The target is a methyltransferase from Burkholderiales, or possibly one domain of it.

Target sequence: MNVLITNDVHSVLDLGCGDGELLIRLTQHPAFERLFGIDISPVSIAQARDVLHQVCDARETQIELEVASFTASDGRLKGFDAAVLLETLEHIELSNLHLVESAVFGCYRPLNVIITTPNQEYNVLHGMRSCALRHPDHRFEWDRQTFQAWSCGVADRNGYTASFEDIGPVHETLGASTQMAIFKRWKN

The starting binder is a three-helix miniprotein of 65 residues: RRRRRRRRRRRRRLRALFRRLLAELERFDPKDERFEKYARIIFVFLAIFGDDDARREFRRALRRR

Backbone model:
Amino acid sequence: MNVLITNDVHSVLDLGCGDGELLIRLTQHPAFERLFGIDISPVSIAQARDVLHQVCDARETQIELEVASFTASDGRLKGFDAAVLLETLEHIELSNLHLVESAVFGCYRPLNVIITTPNQEYNVLHGMRSCALRHPDHRFEWDRQTFQAWSCGVADRNGYTASFEDIGPVHETLGASTQMAIFKRWKN
Amino acid sequence: RRRRRRRRRRRRRLRALFRRLLAELERFDPKDERFEKYARIIFVFLAIFGDDDARREFRRALRRR
């Protein structure tokens, strides 16, 4: 194990938190002091509030939920140890991805950013035609080369490093169904 | 010394939580839409904590399915 890598994370942004499934799992670990979830869907945020109200220990973890977009600068979202974009990037119009970069990597600047998104190359193993998308709400799905090039560009411009992992069973030439980028901040 | 002991306790608690999450996942049929959703959540969780051994263990468990 690399003893120089310490993820002493006590605060997490869940950017596109949906109905709170990641947030509820995060509440199960006592080290988290602050959780903040945002989603553009008022219905999803209402569901997340219901779920988290049932399980939250208010004395141990501060949890905030808002209807908002991670394409906007917001000073309240600065200073978090980690931000997660779990299957949310592909819902942003390509012409607006620069706003995601500015907001998340330029304004919020968490110490760690974790992004997961579909791997377009794997779609053939789901029985899909090459031009099809997995959901009608997706604006794009990227092959690994495109996602990695975008991620490395974002990291270089904003003082982060990026590394990549496959999520799910790995096909020898197509990768996995989901791809993940892990960004670590090195520049203040 | 105090910092090292805190890290060991944190890692034991994390490993216990990871095993509970893995057990939840294993109750789902791999073809269920929820299976992949929960697998992503677990993998992101482990990425947050930077526990490379747990991530490798989880990846191996997924290959068996």

The site on the target centres on a hydrophobic patch that includes Leu26, Phe32, Val84, Ile114, Met180 and Ile182. Glu21, Arg25 and His29 line one edge, and the stretch from Glu165 to Pro169 lines another. The binder lays its second helix across the patch, with its first and third helices at the edges.

All structures and binding outcomes described here are computed predictions, not measurements. Each design makes replacements in the best binder so far, called the parent, and is compared with it.

R7Q+E36Y+F43Y is predicted to be tolerated, with no clear gain. Binder Tyr43 keeps the phenylalanine's contacts with target Ile167 and Met180 and adds a hydrogen bond to the backbone of Asp166. Binder Tyr36 settles against target His126, Pro169 and Ser177, while position 7 stays peripheral. Despite the added contacts, the starting binder remains the parent.

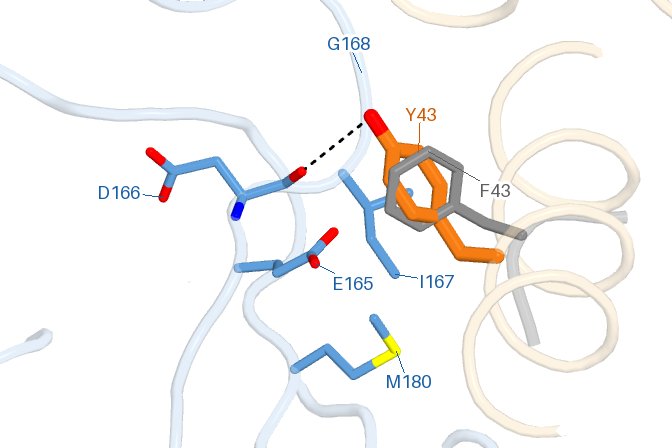
F43Y beside target Asp166, Ile167 and Met180, with the old side chain gray, the new one orange and target residues blue. The close-ups each come from a single predicted structure, whose polar contacts are dashed; the description keeps to bonds found in a majority of the models.

R10M+L14S+F49V is predicted to be strongly advantageous. Binder Met10 trades arginine's salt bridge to target Asp8 and its nearby backbone hydrogen bonds for nonpolar contact with Ala31. Binder Ser14 hydrogen-bonds to target His29, which leucine only leaned on, and the smaller Val49 withdraws from target His29 and Phe32. Less bulk may let the helices seat better, since binder Ile48 now reaches target Val12 and Leu26. The three replacements share the credit and are carried forward.

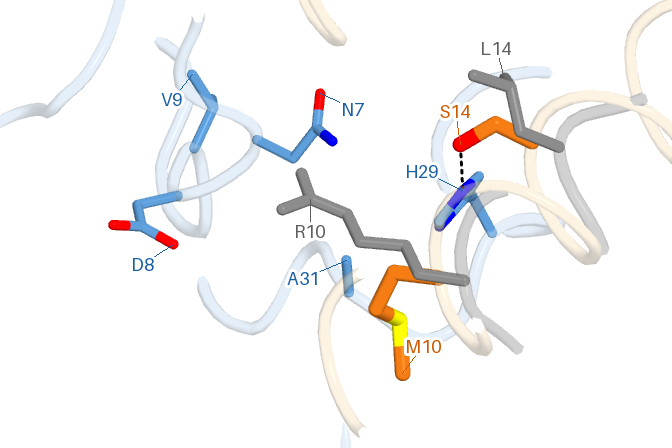
R10M and L14S with target Asp8, His29 and Ala31.

For A47V+R55Q+L62Q, the predicted effect is damaging. Binder Gln55 loses arginine's salt bridge to target Glu165, although Gln62 gains a hydrogen bond to the backbone of target Gly168. Binder Val47 covers the same hydrophobic residues as alanine, but its neighbour Ile48 loses target Val12, Leu26 and Val84. Either the missing charge pair or the disturbed packing could be responsible, and the parent is kept.

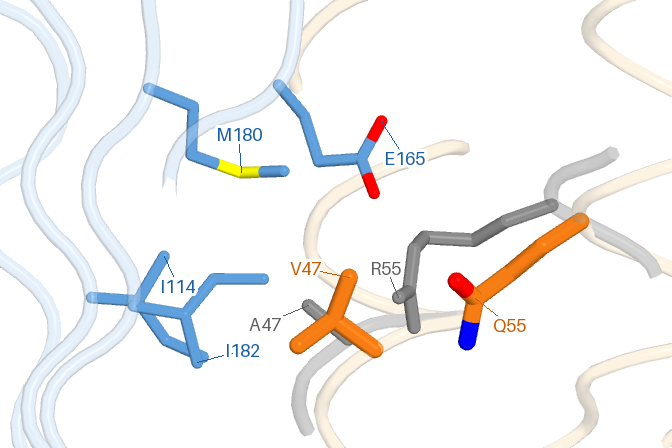
A47V and R55Q with target Ile114, Glu165, Met180 and Ile182.

R7E+L62Q is predicted to be neutral and is not adopted. Binder Arg7 only grazes target Asp8, and glutamate finds no lasting partner. Position 62 brushes target Pro169 as either residue, so little changes at the interface.

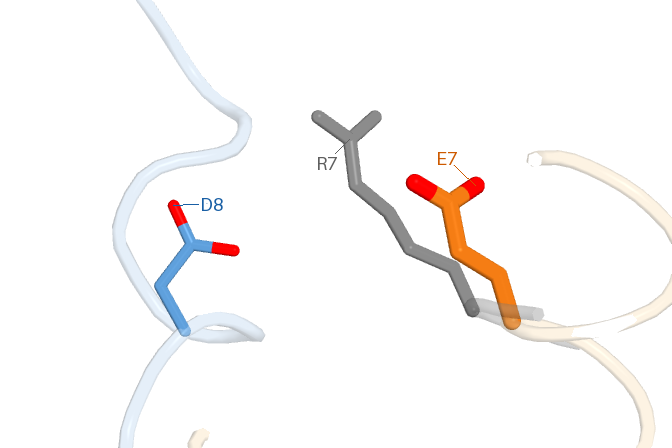
R7E near target Asp8.

R13T+E24V+I41L is predicted to be severely damaging. Binder Val24 cannot keep glutamate's salt bridge to target Arg25, and binder Leu21 loses that arginine too. The binder's Thr13 still meets target Pro30, and its Leu41 touches target Glu21 and Leu22 as isoleucine did. The loosened hold on Arg25 is a plausible cause, though the altered branching at position 41 may contribute. The parent stands.

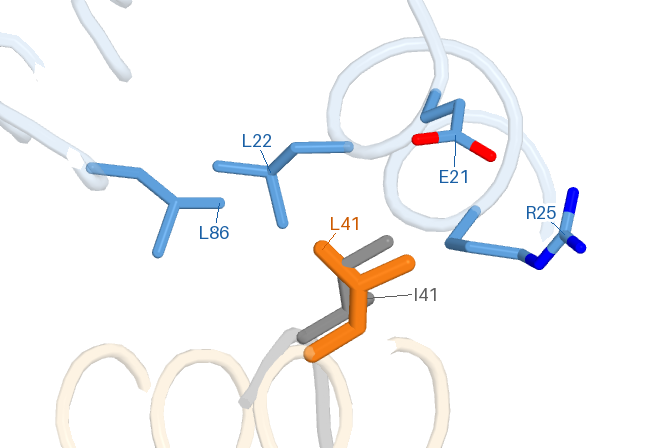
I41L among target Glu21, Leu22, Arg25 and Leu86.

F35W+I48L+A61Y is predicted to be advantageous and becomes the parent. The broad ring of binder Trp35 reaches target Pro169, where phenylalanine had no stable contact. Binder Leu48 gives up target Val9 but stays against Val12, Leu26, Phe32, Val84 and Ile114, while position 61 remains off the interface. Aromatic rings pair well with proline, which may help, but no replacement is tested alone.

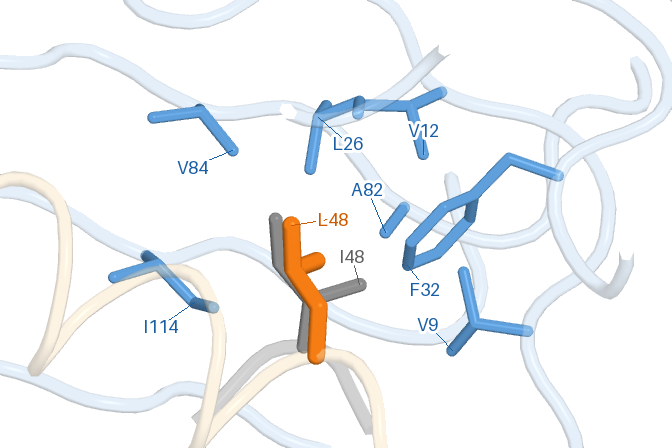
I48L among target Val9, Val12, Leu26, Phe32, Val84 and Ile114.

With R40Y+F45H, the prediction is a severely damaging change, and both are discarded. Binder Tyr40 still lies against target Leu86 and Glu87 but lacks arginine's salt bridge to Glu87 and hydrogen bond to Thr178. Binder His45 keeps target His29 and loses Phe32. A polar imidazole probably suits this hydrophobic edge less well than a phenyl ring, so either replacement could be costly.

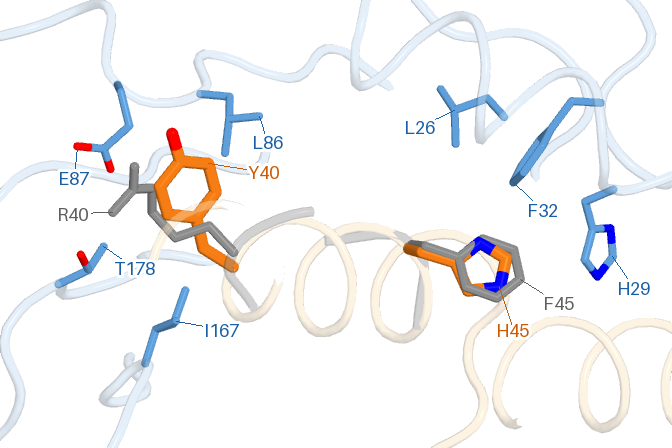
R40Y and F45H with target His29, Phe32, Glu87 and Thr178.

R7E+R11A+Y38L is predicted to be tolerated, leaving the parent in place. Neither binder arginine had a stable partner, and their successors only skim the target near Leu4. Binder Leu38 loses most of tyrosine's contact with target Arg25, suggesting that this ring is dispensable.

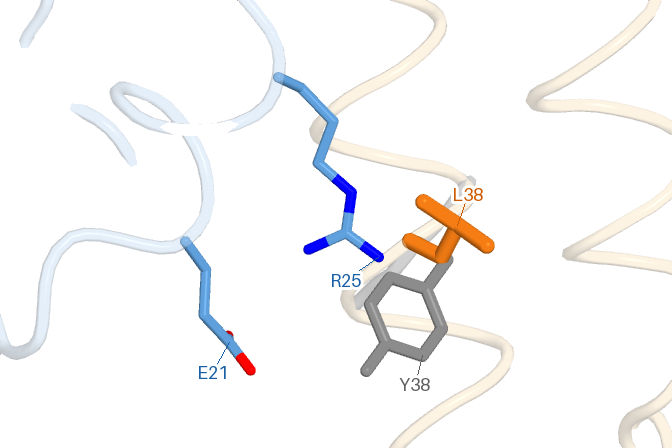
Y38L beside target Glu21 and Arg25.

V44T+A47L makes no appreciable predicted difference and is not retained. Binder Thr44, similar in shape to valine, keeps target Leu22 and Val84 despite its hydroxyl. Binder Leu47 rests on target Ile114, Met180 and Ile182, where the parent's alanine makes only glancing contact. The patch accommodates the pair without rewarding it.

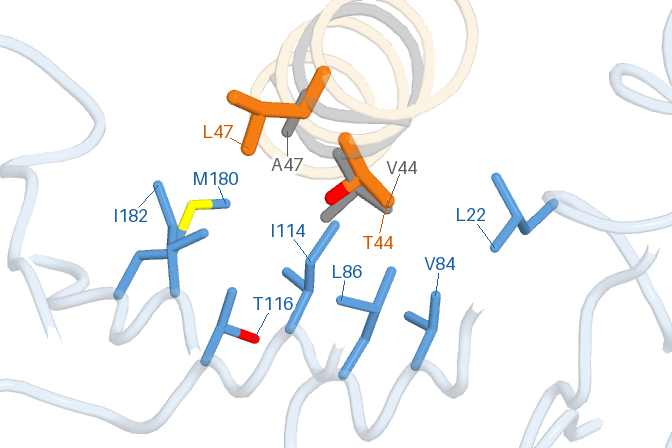
V44T and A47L with target Leu22, Val84, Ile114, Met180 and Ile182.

A54L+L62Q is predicted to be advantageous, and both replacements pass into the parent. Where leucine simply touched target Gly168, binder Gln62 hydrogen-bonds to the backbone of target Asp166 and Gly168, a natural role for an amide. Binder Glu36 gains hydrogen bonds to target Thr178, while binder Arg40 loses its salt bridge. Position 54 has no stable target contact before or after. Because L62Q brought no gain in earlier combinations, binder Leu54 or the changed parent may help position the third helix.

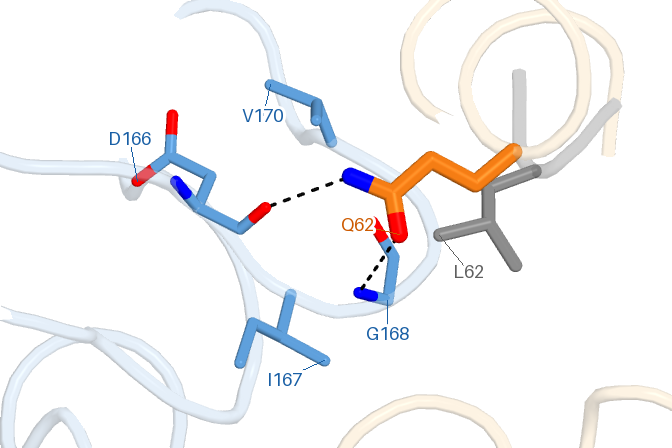
L62Q beside target Asp166, Ile167 and Gly168.

R7K+R20H+R40N is predicted to be damaging and is set aside. The short binder Asn40 keeps a hydrogen bond to target Thr178 but no longer spans Leu86, Glu87 and Ile167. Binder His20 loses arginine's hydrogen bond to target Gln28, and position 7 stays unengaged. Together with the tyrosine design, this suggests that position 40 benefits from a long, flexible chain with a polar tip.

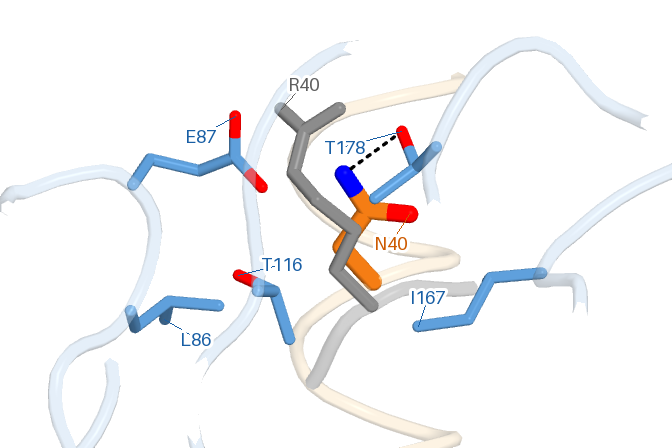
R40N with target Leu86, Glu87, Ile167 and Thr178.

D29G+F43A+A47V is tolerated in the prediction, without displacing the parent. Binder Ala43 keeps target Ile167 but loses Met180, which binder Val47 now reaches, so the two size changes may offset each other. Binder position 29 lies in a loop without lasting target contact.

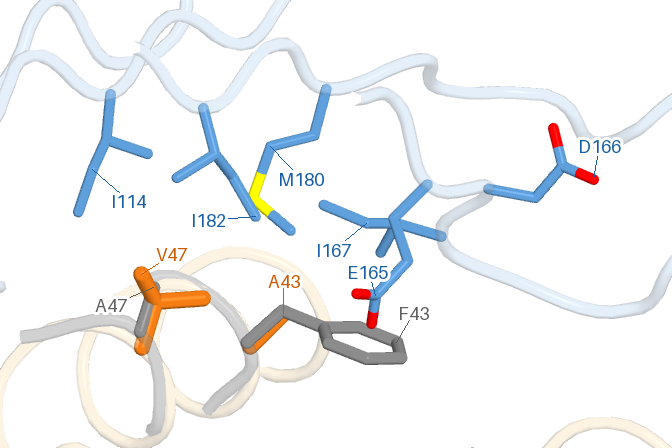
A47V and F43A with target Ile114, Ile167, Met180 and Ile182.

The predicted effect of R13E+K37E+F43A is neutral, and the parent is unchanged. Binder Glu13 lies against target His29 and Pro30 as arginine did, and binder Ala43 touches both target Ile167 and Met180 without a larger residue at position 47. Binder Glu37 forfeits lysine's salt bridge to target Glu21, so that charge pair appears expendable.

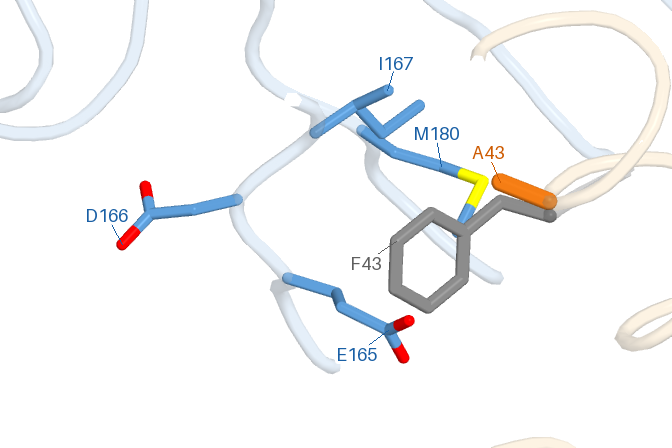
F43A beside target Ile167 and Met180.

E36N+A39Y+R59Q is predicted to be damaging and is not carried forward. Binder Asn36 loses glutamate's hydrogen bonds to target Ser177 and Thr178. Binder Gln59 exchanges a salt bridge with target Glu165 for a hydrogen bond to Asn2. The bulky binder Tyr39 covers target Ile167 and Gly168 and may crowd binder Arg40, which loses its contact with Ile167 and its hydrogen bond to Thr178. Any of these could explain the decline.

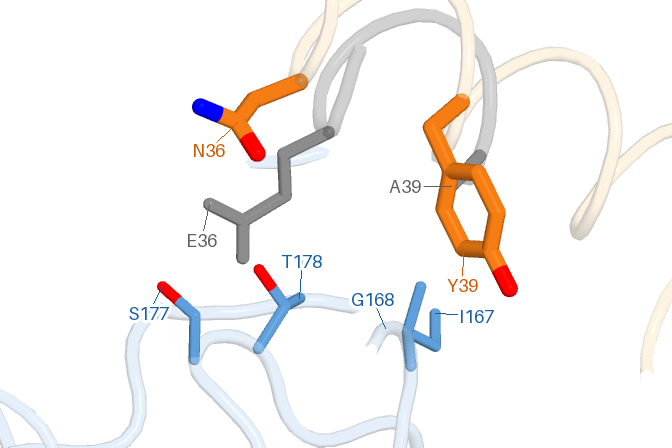
E36N and A39Y with target Ile167, Gly168, Ser177 and Thr178.

R13P+Y38L+A47V is predicted to be tolerated, and the parent stays. Even proline, usually awkward in a helix, preserves the contacts of binder position 13 with target His29 and Pro30. Binder Leu38 again slips away from target Arg25, and binder Val47 adds target Met180. Binder Glu36 loses its hydrogen bonds to target Thr178, suggesting that these alone are not decisive.

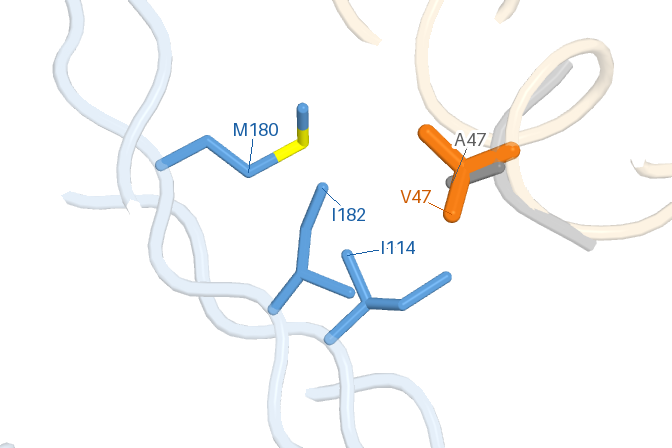
A47V against target Ile114, Met180 and Ile182.

The best design overall carries R10M+L14S+F35W+I48L+F49V+A54L+A61Y+L62Q. Together these are predicted to be strongly advantageous relative to the start, and the interface is modelled with confidence.

Final sequence: RRRRRRRRRMRRRSRALFRRLLAELERFDPKDERWEKYARIIFVFLALVGDDDLRREFRRYQRRR

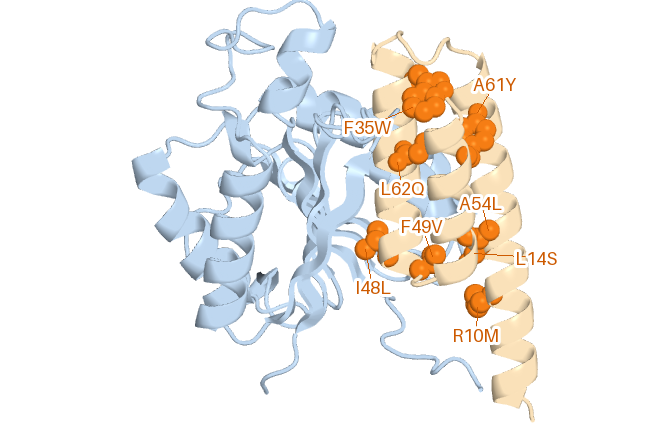
The final complex, with the target pale blue, the binder pale orange and side chains that differ from the start as orange spheres.

The predictions favor a binder whose second helix presents nonpolar side chains to the target's central patch, with Leu48 in the middle and Val44, Phe45 and a compact Val49 around it. On the first helix they favor Met10 and Ser14 against the target loop from His29 to Ala31, and Glu24 opposite target Arg25. Across the site, the preferred binder combination has Arg40 reaching target Glu87 and Thr178, Trp35 on target Pro169, Gln62 bonding to the target backbone, and Arg55 and Arg59 facing target Glu165. These preferences are inferred from grouped replacements.

Binder positions 7, 13, 37, 38, 43 and 47 accept other side chains, and extra bulk at 47 brings no predicted gain. The changes to avoid are those found in designs predicted to be damaging, chiefly removing the acid at 24, replacing arginine at 40, 55 or 59, and putting a polar ring at 45.